The target was a bacteriocin transport accessory protein from Erysipelotrichales, or possibly one domain of it: MRLRYKWLTVLLLALCCGCQAHRAKAEVKEVTIYDVAAMVEEKQSFVVVLTQSMCSSCKDFKTMLSTWEPSQDTILYVVKLEEAAQQEGIVKELFPDFYATPGIYYLKKGAVSDRFSASDYRSCTEAFTAWIKKHE

The starting design was an 81-residue minibinder: ELEEIIKKIEKLSGGGIFHDKIDKKKLEKLDEKEIEQYKKLKKELEKFIKENPDKEDQEIAQSYLWDVNMILYIVKKIKEN

Structure prediction before any mutation:
């Protein structure tokens, strides 16, 4: 009787302690295309978002991100291409298939490994979450 | 004046905003007259940026300038192949 009661008490406390889950956070870091080039040279693995302020799909994606809850801690490196005017050669060197914003890429050890696209960036929450999870 | 430059870019591109939806098949079909119109619009944007200090107008113009520069870069690479 007393041994079973004490064991049940310990079990309940262990369950309560294990119920606190870390809530994953998304961080948006604004970087230059030169910062991206350096990360590539260092063979980092990361997600980059190539954007422009006049891009309607980029605005839609930003709206989706404003309420986005990732499945794991996620850093999105954002480049504002208008701040890199005259840098089109370096962008095409790093992302040779890039033609239009948003350019959303996963790089693995300094190499472009995957690209995300959606038909509607405002409503792409589930697709983007799955895409991120695929690479972590 | 920026609005007039933007209208010319959008008319030349076929009614879309290139920074959102660049159609590579359309770029492959550009003739020399259209390419020259993009080059002229590039110079108009550069002049606007140089002469106009308004931060919001400069941001808008820089965004379109980047698109025009990328279009001209891609067209150059297509013609080299």
């Amino acid at each position: 009787m007393r041994l079973r009661y004490k064991w049940l008490t310990v079990l309940l406390l262990a369950l309560c302690c294990g119920c606190q889950a870390h809530r994953a956070k998304a961080e948006v870091k604004e970087v230059t295309i030169y910062d991206v080039a350096a990360m590539v040279e260092e063979k980092q693995s990361f997600v980059v978002v190539l954007t422009q302020s006049m891009c309607s799909s980029c605005k839609d994606f930003k709206t989706m991100l404003s309420t986005w809850e990732p499945s794991q801690d996620t850093i999105l490196y954002v480049v504002k291409l208008e701040e890199a005017a005259q840098q089109e050669g370096i962008v095409k060197e790093l992302f040779p298939d890039f033609y239009a914003t948003p350019g959303i890429y996963y790089l693995k050890k300094g190499a472009v490994s995957d690209r995300f696209s959606a038909s509607d960036y405002r409503s792409c929450t589930e697709a983007f979450t799955a895409w991120i999870k695929k690479h972590e | 004046e920026l609005e007039e430059i933007i209208k010319k870019i959008e008319k030349l591109s076929g009614g879309g905003i290139f920074h959102d939806k660049i159609d590579k098949k359309k770029l492959e079909k550009l003739d020399e007259k259209e390419i020259e119109q993009y080059k002229k619009l590039k110079k108009e944007l550069e002049k606007f940026i140089k002469e106009n200090p308004d931060k919001e107008d400069q941001e808008i113009a820089q965004s379109y300038l980047w698109d025009v520069n990328m279009i001209l870069y891609i067209v150059k690479k297509i013609k080299e192949n």

The binder's fourth helix lay across a site made of target loops, around Q52 to S56 and F98 to Y99, and helical residues including L81, E88 and K92. A binder loop carrying D20 and I22 reached in alongside. All the structures and binding effects here came from computation, not experiment.

Let's talk about I22Y/I60M. It was predicted to leave binding about the same. Binder residue 22 traded packing against the target's Y99 for a backbone hydrogen bond with it, while M60 only grazed the target's M54, where isoleucine had packed. Gains and losses may have cancelled, and the starting design remained the current lead.

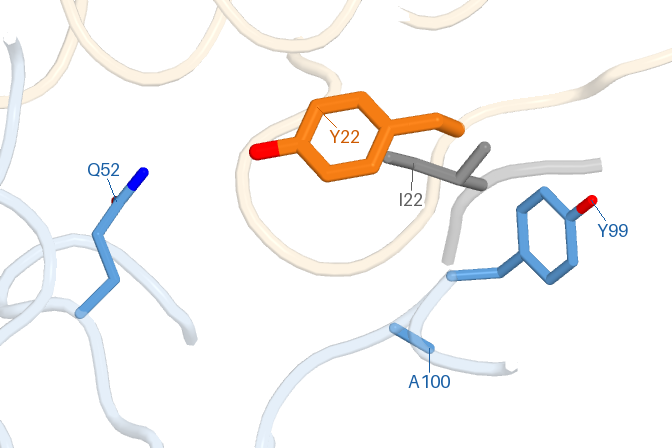
I22Y beside the target's Q52, Y99 and A100, with the old side chain in gray, the new one in orange and target residues in blue. The close-ups each come from a single predicted structure, whose polar contacts are dashed; only those that persist from model to model count as bonds in the text.

The modelled interaction between the target and the D20K mutant suffered. The aspartate had hydrogen-bonded to the target's S56, and with lysine there was no reliable pose. A long, positive side chain probably could not replace a short hydrogen-bond acceptor.

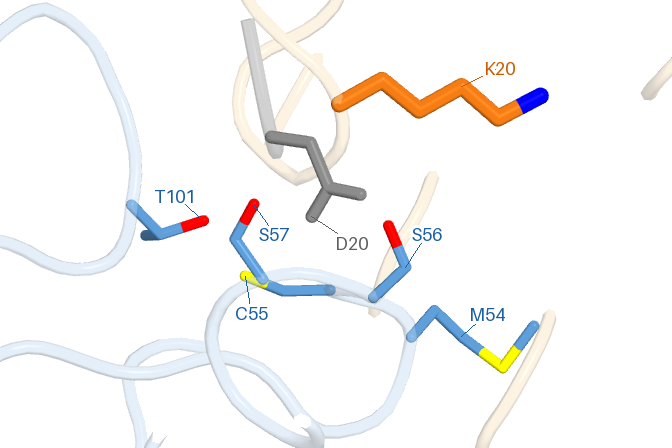
D20K with the target's M54, C55, S56, S57 and T101.

H19V/Y73Q appeared detrimental to predicted binding. The binder's H19 had only brushed the target, but its Y73 had rested against target residues E88, G89 and K92. The mutant could not be placed with confidence. Losing the broad aromatic ring is a plausible cause, though the substitutions were not separated.

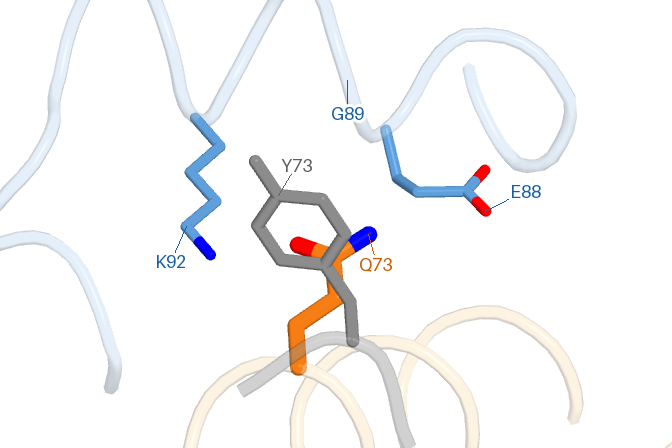
Y73Q with the target's E88, G89 and K92.

In terms of computed binding, E46N was neither a gain nor a loss. Both side chains, on the binder's third helix, made only glancing contact with the target's Q86, so the charge here seemed to matter little.

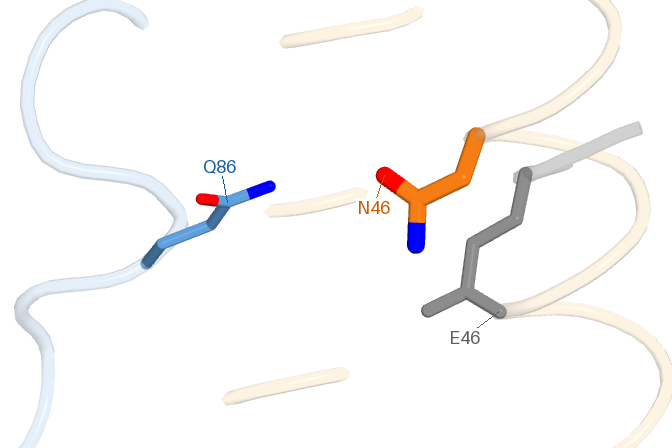
E46N near the target's Q86.

With D20I/I22M, the binder was predicted to hold the target less avidly, and no dependable pose emerged. Isoleucine has no side-chain group to replace D20's hydrogen bond to the target's S56. Changing I22 may also have disturbed packing on the target's Y99.

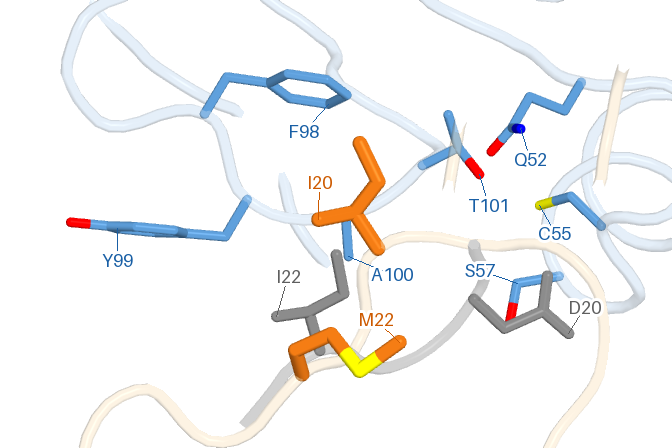
D20I/I22M laid onto the earlier design's pose, with target residues including C55, S57, Y99 and T101.

L65M was expected to leave binding essentially as it was. Although it sat on the binder's fourth helix, neither leucine nor methionine made lasting contact with the target in this pose.

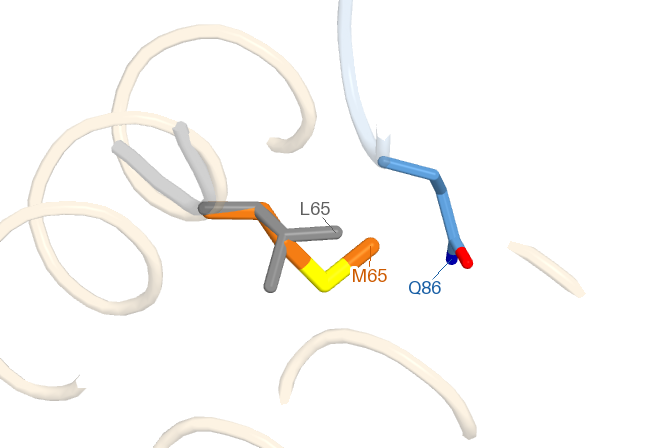
L65M near the target's Q86.

Next came Q62K/W66V, which greatly helped predicted binding. On the fourth helix, Q62 had hardly reached the target's E82 and A85, whereas lysine packed against both, bringing positive charge to an acidic area. W66 had lain on the target's L81, V91 and F98, and the much smaller valine sat against Q52, L81 and A85.

Elsewhere, the binder's K42 gained a salt bridge to the target's E88, although a few contacts were lost, including I60's with the target's M54. Removing bulk may have let the helix settle differently, but neither substitution can take the credit alone. This mutant became the current lead.

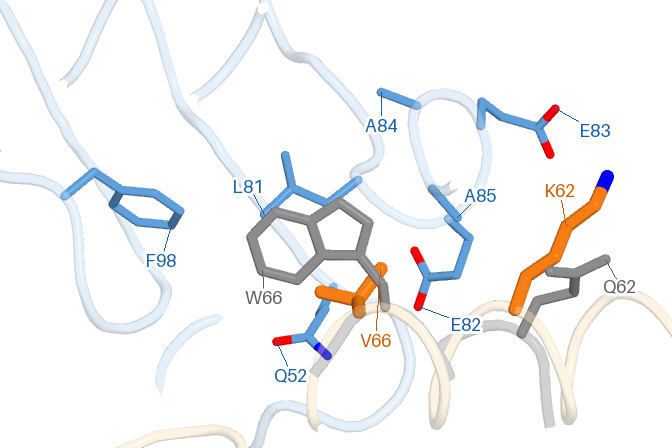
Q62K/W66V with target residues including Q52, L81, E82, A85 and F98.

The computed interaction with K42Y/K62M/N69E suffered badly, leaving no trustworthy pose. The mutant removed the lysine paired with the target's E88 and the one lying against its E82. It also put a negative charge at binder position 69, where asparagine had hydrogen-bonded to E88. All of this could have made the binder a poorer match for an acidic surface.

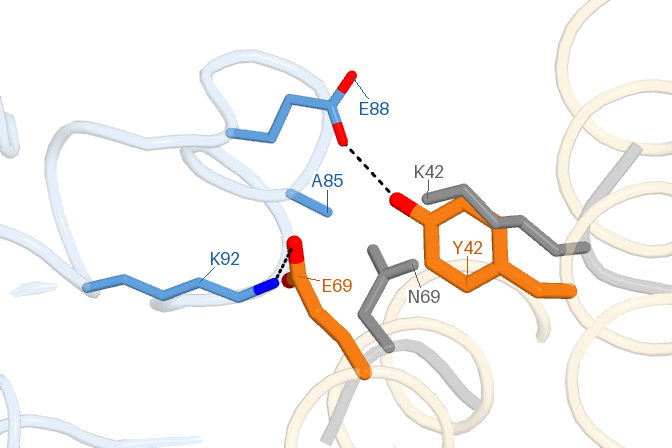
K42Y and N69E with the target's A85, E88 and K92.

E59S/D67E/Y73N appeared harmful to modelled binding. Serine removed a negative charge near the target's E82 and E83 but also gave up packing on E82, while E67 kept the hydrogen bond to the target's Q52. The clearest loss was at binder position 73. Tyrosine had packed on the target's K92 and Y99 and hydrogen-bonded to its P96 backbone, and asparagine scarcely reached that patch.

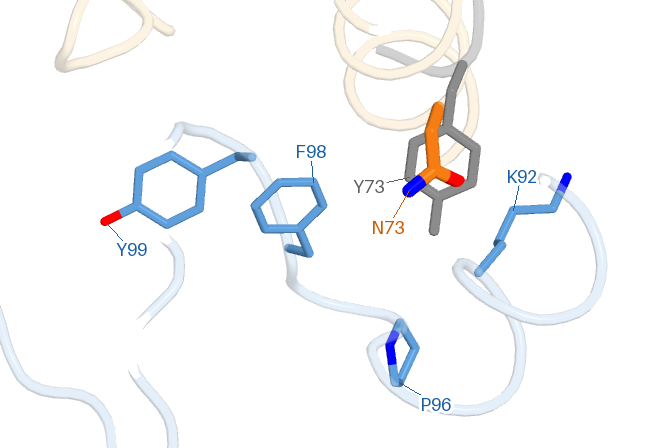
Y73N with the target's K92, P96, F98 and Y99.

For predicted binding, K25E/D67N was roughly level with the current lead and was not kept. Binder position 25 stayed clear of the target, and N67 preserved the hydrogen bond to the target's Q52. That bond apparently did not require a charge.

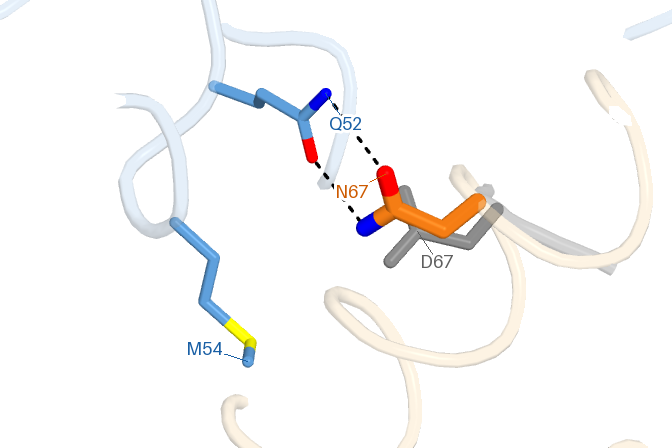
D67N with the target's Q52 and M54.

With K21Y/I22V/E59T, the model suggested a looser hold on the target. In the binder's loop, residue 21 lost its faint contact with the target's A100, and residue 22 stopped packing there. On the helix, T59 only skimmed the target's E82. Any relief from charge repulsion may have been outweighed by the thinner packing.

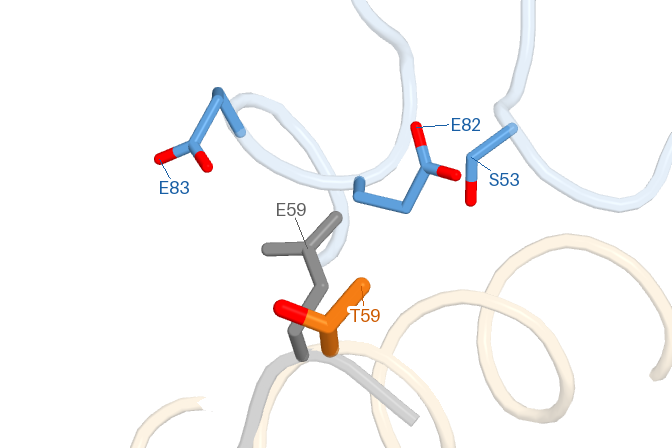
E59T with the target's S53, E82 and E83.

D20M was expected to weaken binding. In the current lead, the aspartate nestled against the target's C55, S56 and S57, hydrogen-bonding to both serines' backbones and to the S56 side chain. Methionine made no stable contact. As with lysine and isoleucine, the likely problem was losing a compact carboxylate suited to those hydrogen-bond donors.

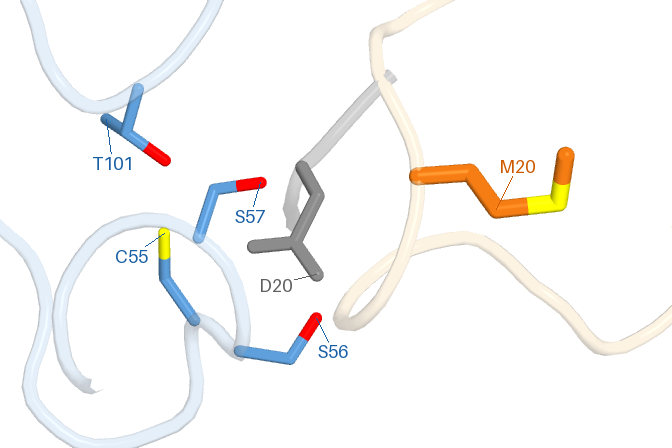
D20M with the target's C55, S56, S57 and T101.

Now consider K21L/D67E/I74L, which severely hurt predicted binding and gave no convincing pose. The binder's K21 had lightly touched the target's A100, D67 had bonded to its Q52, and I74 had packed on its Y99. Glutamate had kept the Q52 bond in an earlier mutant, so the contacts do not single out a cause.

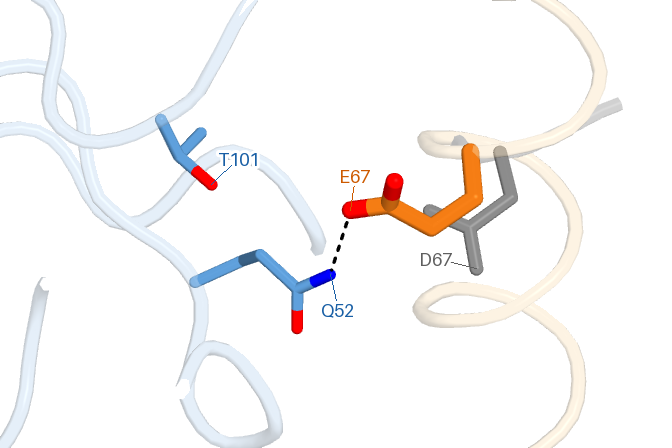
D67E with the target's Q52 and T101.

The modelled interaction with I35V/S63N/D67N benefited greatly. The binder's S63 had packed on the target's M54 and E82 and hydrogen-bonded to E82. Asparagine stayed against M54 while bonding to the target's Q52 and S53 and the backbone of S53 and M54. Its amide can both donate and accept hydrogen bonds, which suits an exposed loop.

The binder's N67 retained the bond to Q52, and residue 35 remained away from the target. Since D67N had changed little alongside K25E, S63N was the likeliest contributor, though it was not tested alone. All three substitutions passed into the current lead.

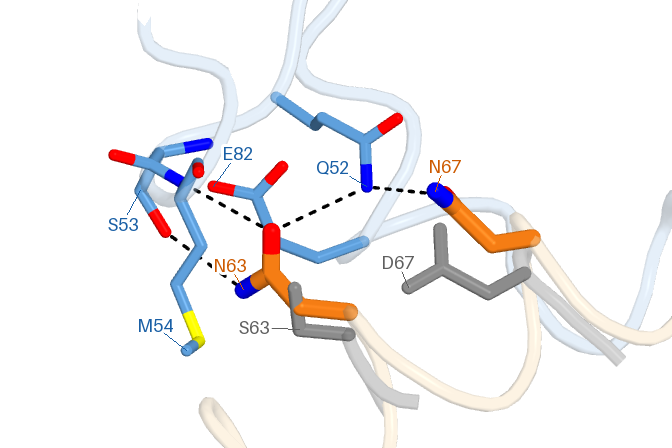
S63N and D67N with the target's Q52, S53, M54 and E82.

K21I/K62Y/N69Y appeared highly detrimental in the predictions. Binder residue 21 lost its slight touch on the target's A100. Y62 kept contact with the target's E82 and A85 and added a hydrogen bond to Q86, while Y69 still packed on E88. However, the binder's L65 and V66 both came off the target's A85. The rings may have propped the helix away, and K62's charge was gone too.

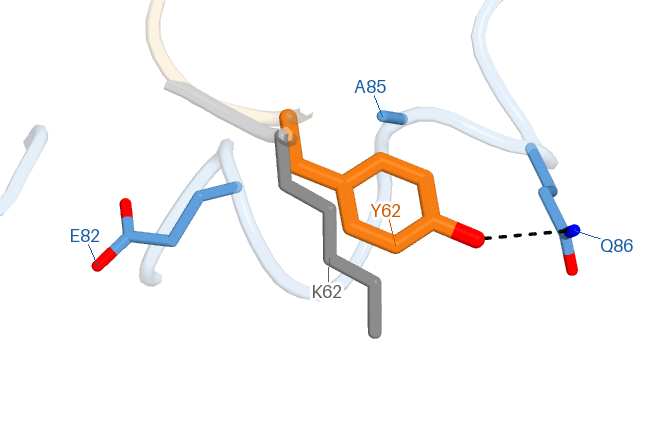
K62Y with the target's E82, A85 and Q86.

In terms of computed binding, F18L/N63Y was a long step backward, with no reliable pose. F18, in the binder's loop, had packed on the target's M54, and N63 had bonded along that same target loop. A bulky tyrosine probably could not reproduce the amide's close fit, although F18L may share the blame.

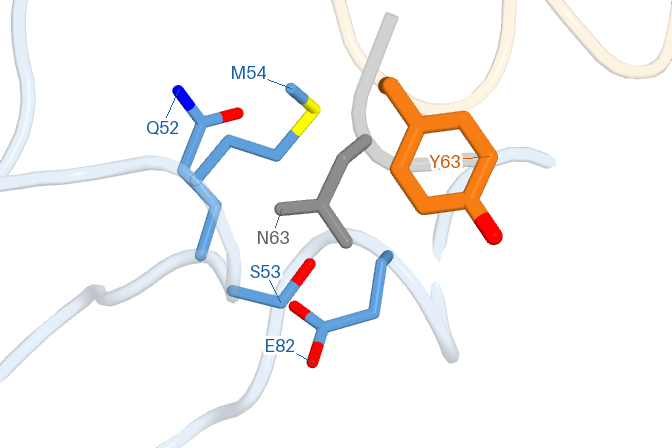
N63Y with the target's Q52, S53, M54 and E82.

With F18Y/N69R/I74Y, the binder was predicted to bind far less avidly. R69 formed a salt bridge with the target's E88 and a hydrogen bond to its A85 backbone, and Y74 still packed on the target's Y99. But Y18 largely left the target's M54, and the binder's K62, L65 and V66 all lost their packing on A85. Larger side chains may again have unseated the helix, at a cost the salt bridge could not repay.

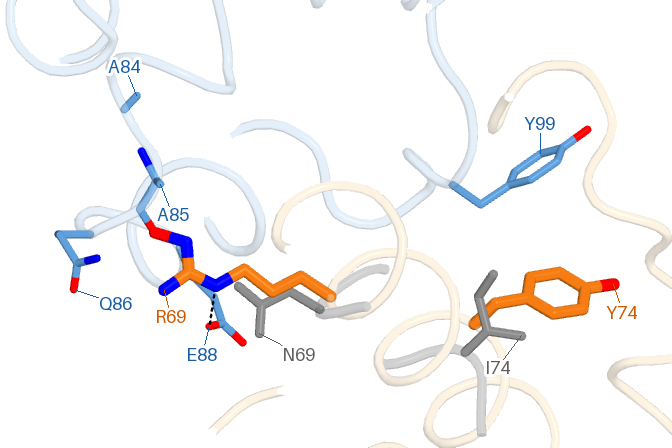
N69R and I74Y with target residues including A85, E88 and Y99.

N63L was expected to weaken binding sharply. Leucine is close to asparagine in size and packed on the target's M54 and E82, but it made none of the hydrogen bonds to the Q52 to M54 loop. The binder's nearby E59 and I60 also lost contacts. This single substitution strongly suggested that the polar amide mattered here.

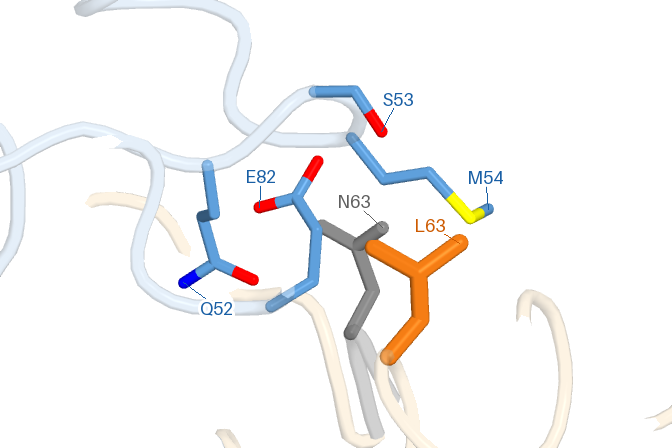
N63L with the target's Q52, S53, M54 and E82.

Let's look at H19L. It helped predicted binding and became the current lead. Histidine had no persistent target contact in the preceding lead, whereas leucine packed on the target's T101. Next door, the binder's D20 gained contact with the target's C55 and the S56 backbone, although the binder's F18 and K24 lost some packing. Leucine may have steadied the loop and helped position the aspartate.

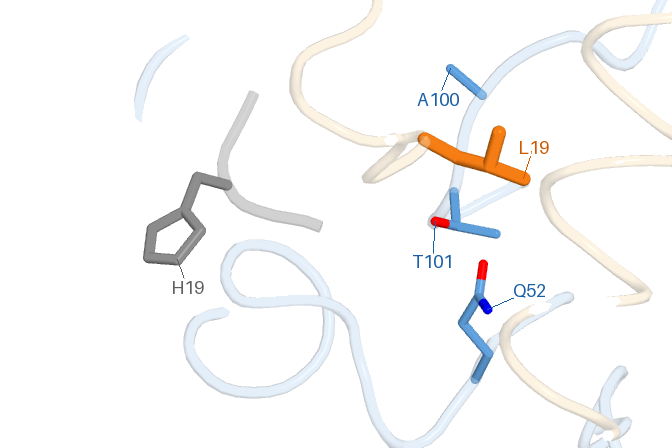
H19L with the target's Q52, A100 and T101, the old binder laid onto the new pose.

That mutant was the best design overall, with a confidently modelled interface and far better predicted binding than the start. It carried H19L/I35V/Q62K/S63N/W66V/D67N: ELEEIIKKIEKLSGGGIFLDKIDKKKLEKLDEKEVEQYKKLKKELEKFIKENPDKEDQEIAKNYLVNVNMILYIVKKIKEN

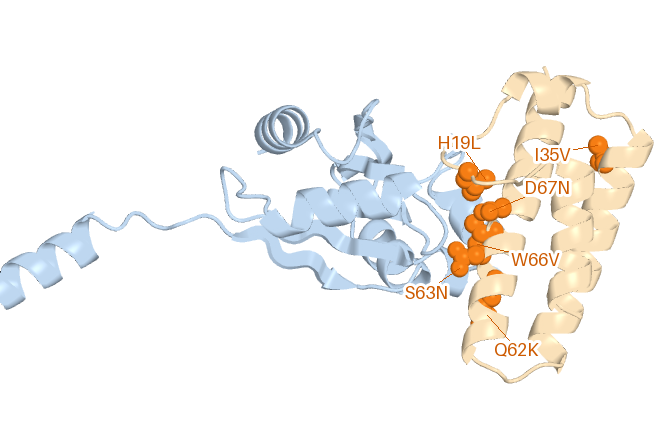
The final complex, with the target in pale blue, the binder in pale orange and side chains that differ from the start as orange spheres.

For this target, the predictions favor short polar side chains facing its Q52 to S57 stretch. The clearest cases are aspartate at binder position 20 and asparagine at 63, supported by asparagine or aspartate at 67. They also favor leucine at 19 against the target's T101. With less certainty, since these positions changed only in combinations, they favor lysines at binder positions 42 and 62 near the target's E88 and E82, a small hydrophobic residue at 66 against its L81 and A85, asparagine at 69 beside its E88, and tyrosine at 73 against its K92, P96 and Y99.

The changes to avoid, according to the models, are hydrophobic replacements at binder positions 20 and 63, lysine at 20, and probably added negative charge near the target's E88. Bulky side chains around binder positions 62 and 69 also look risky, because new bonds there came with lost packing against the target's A85.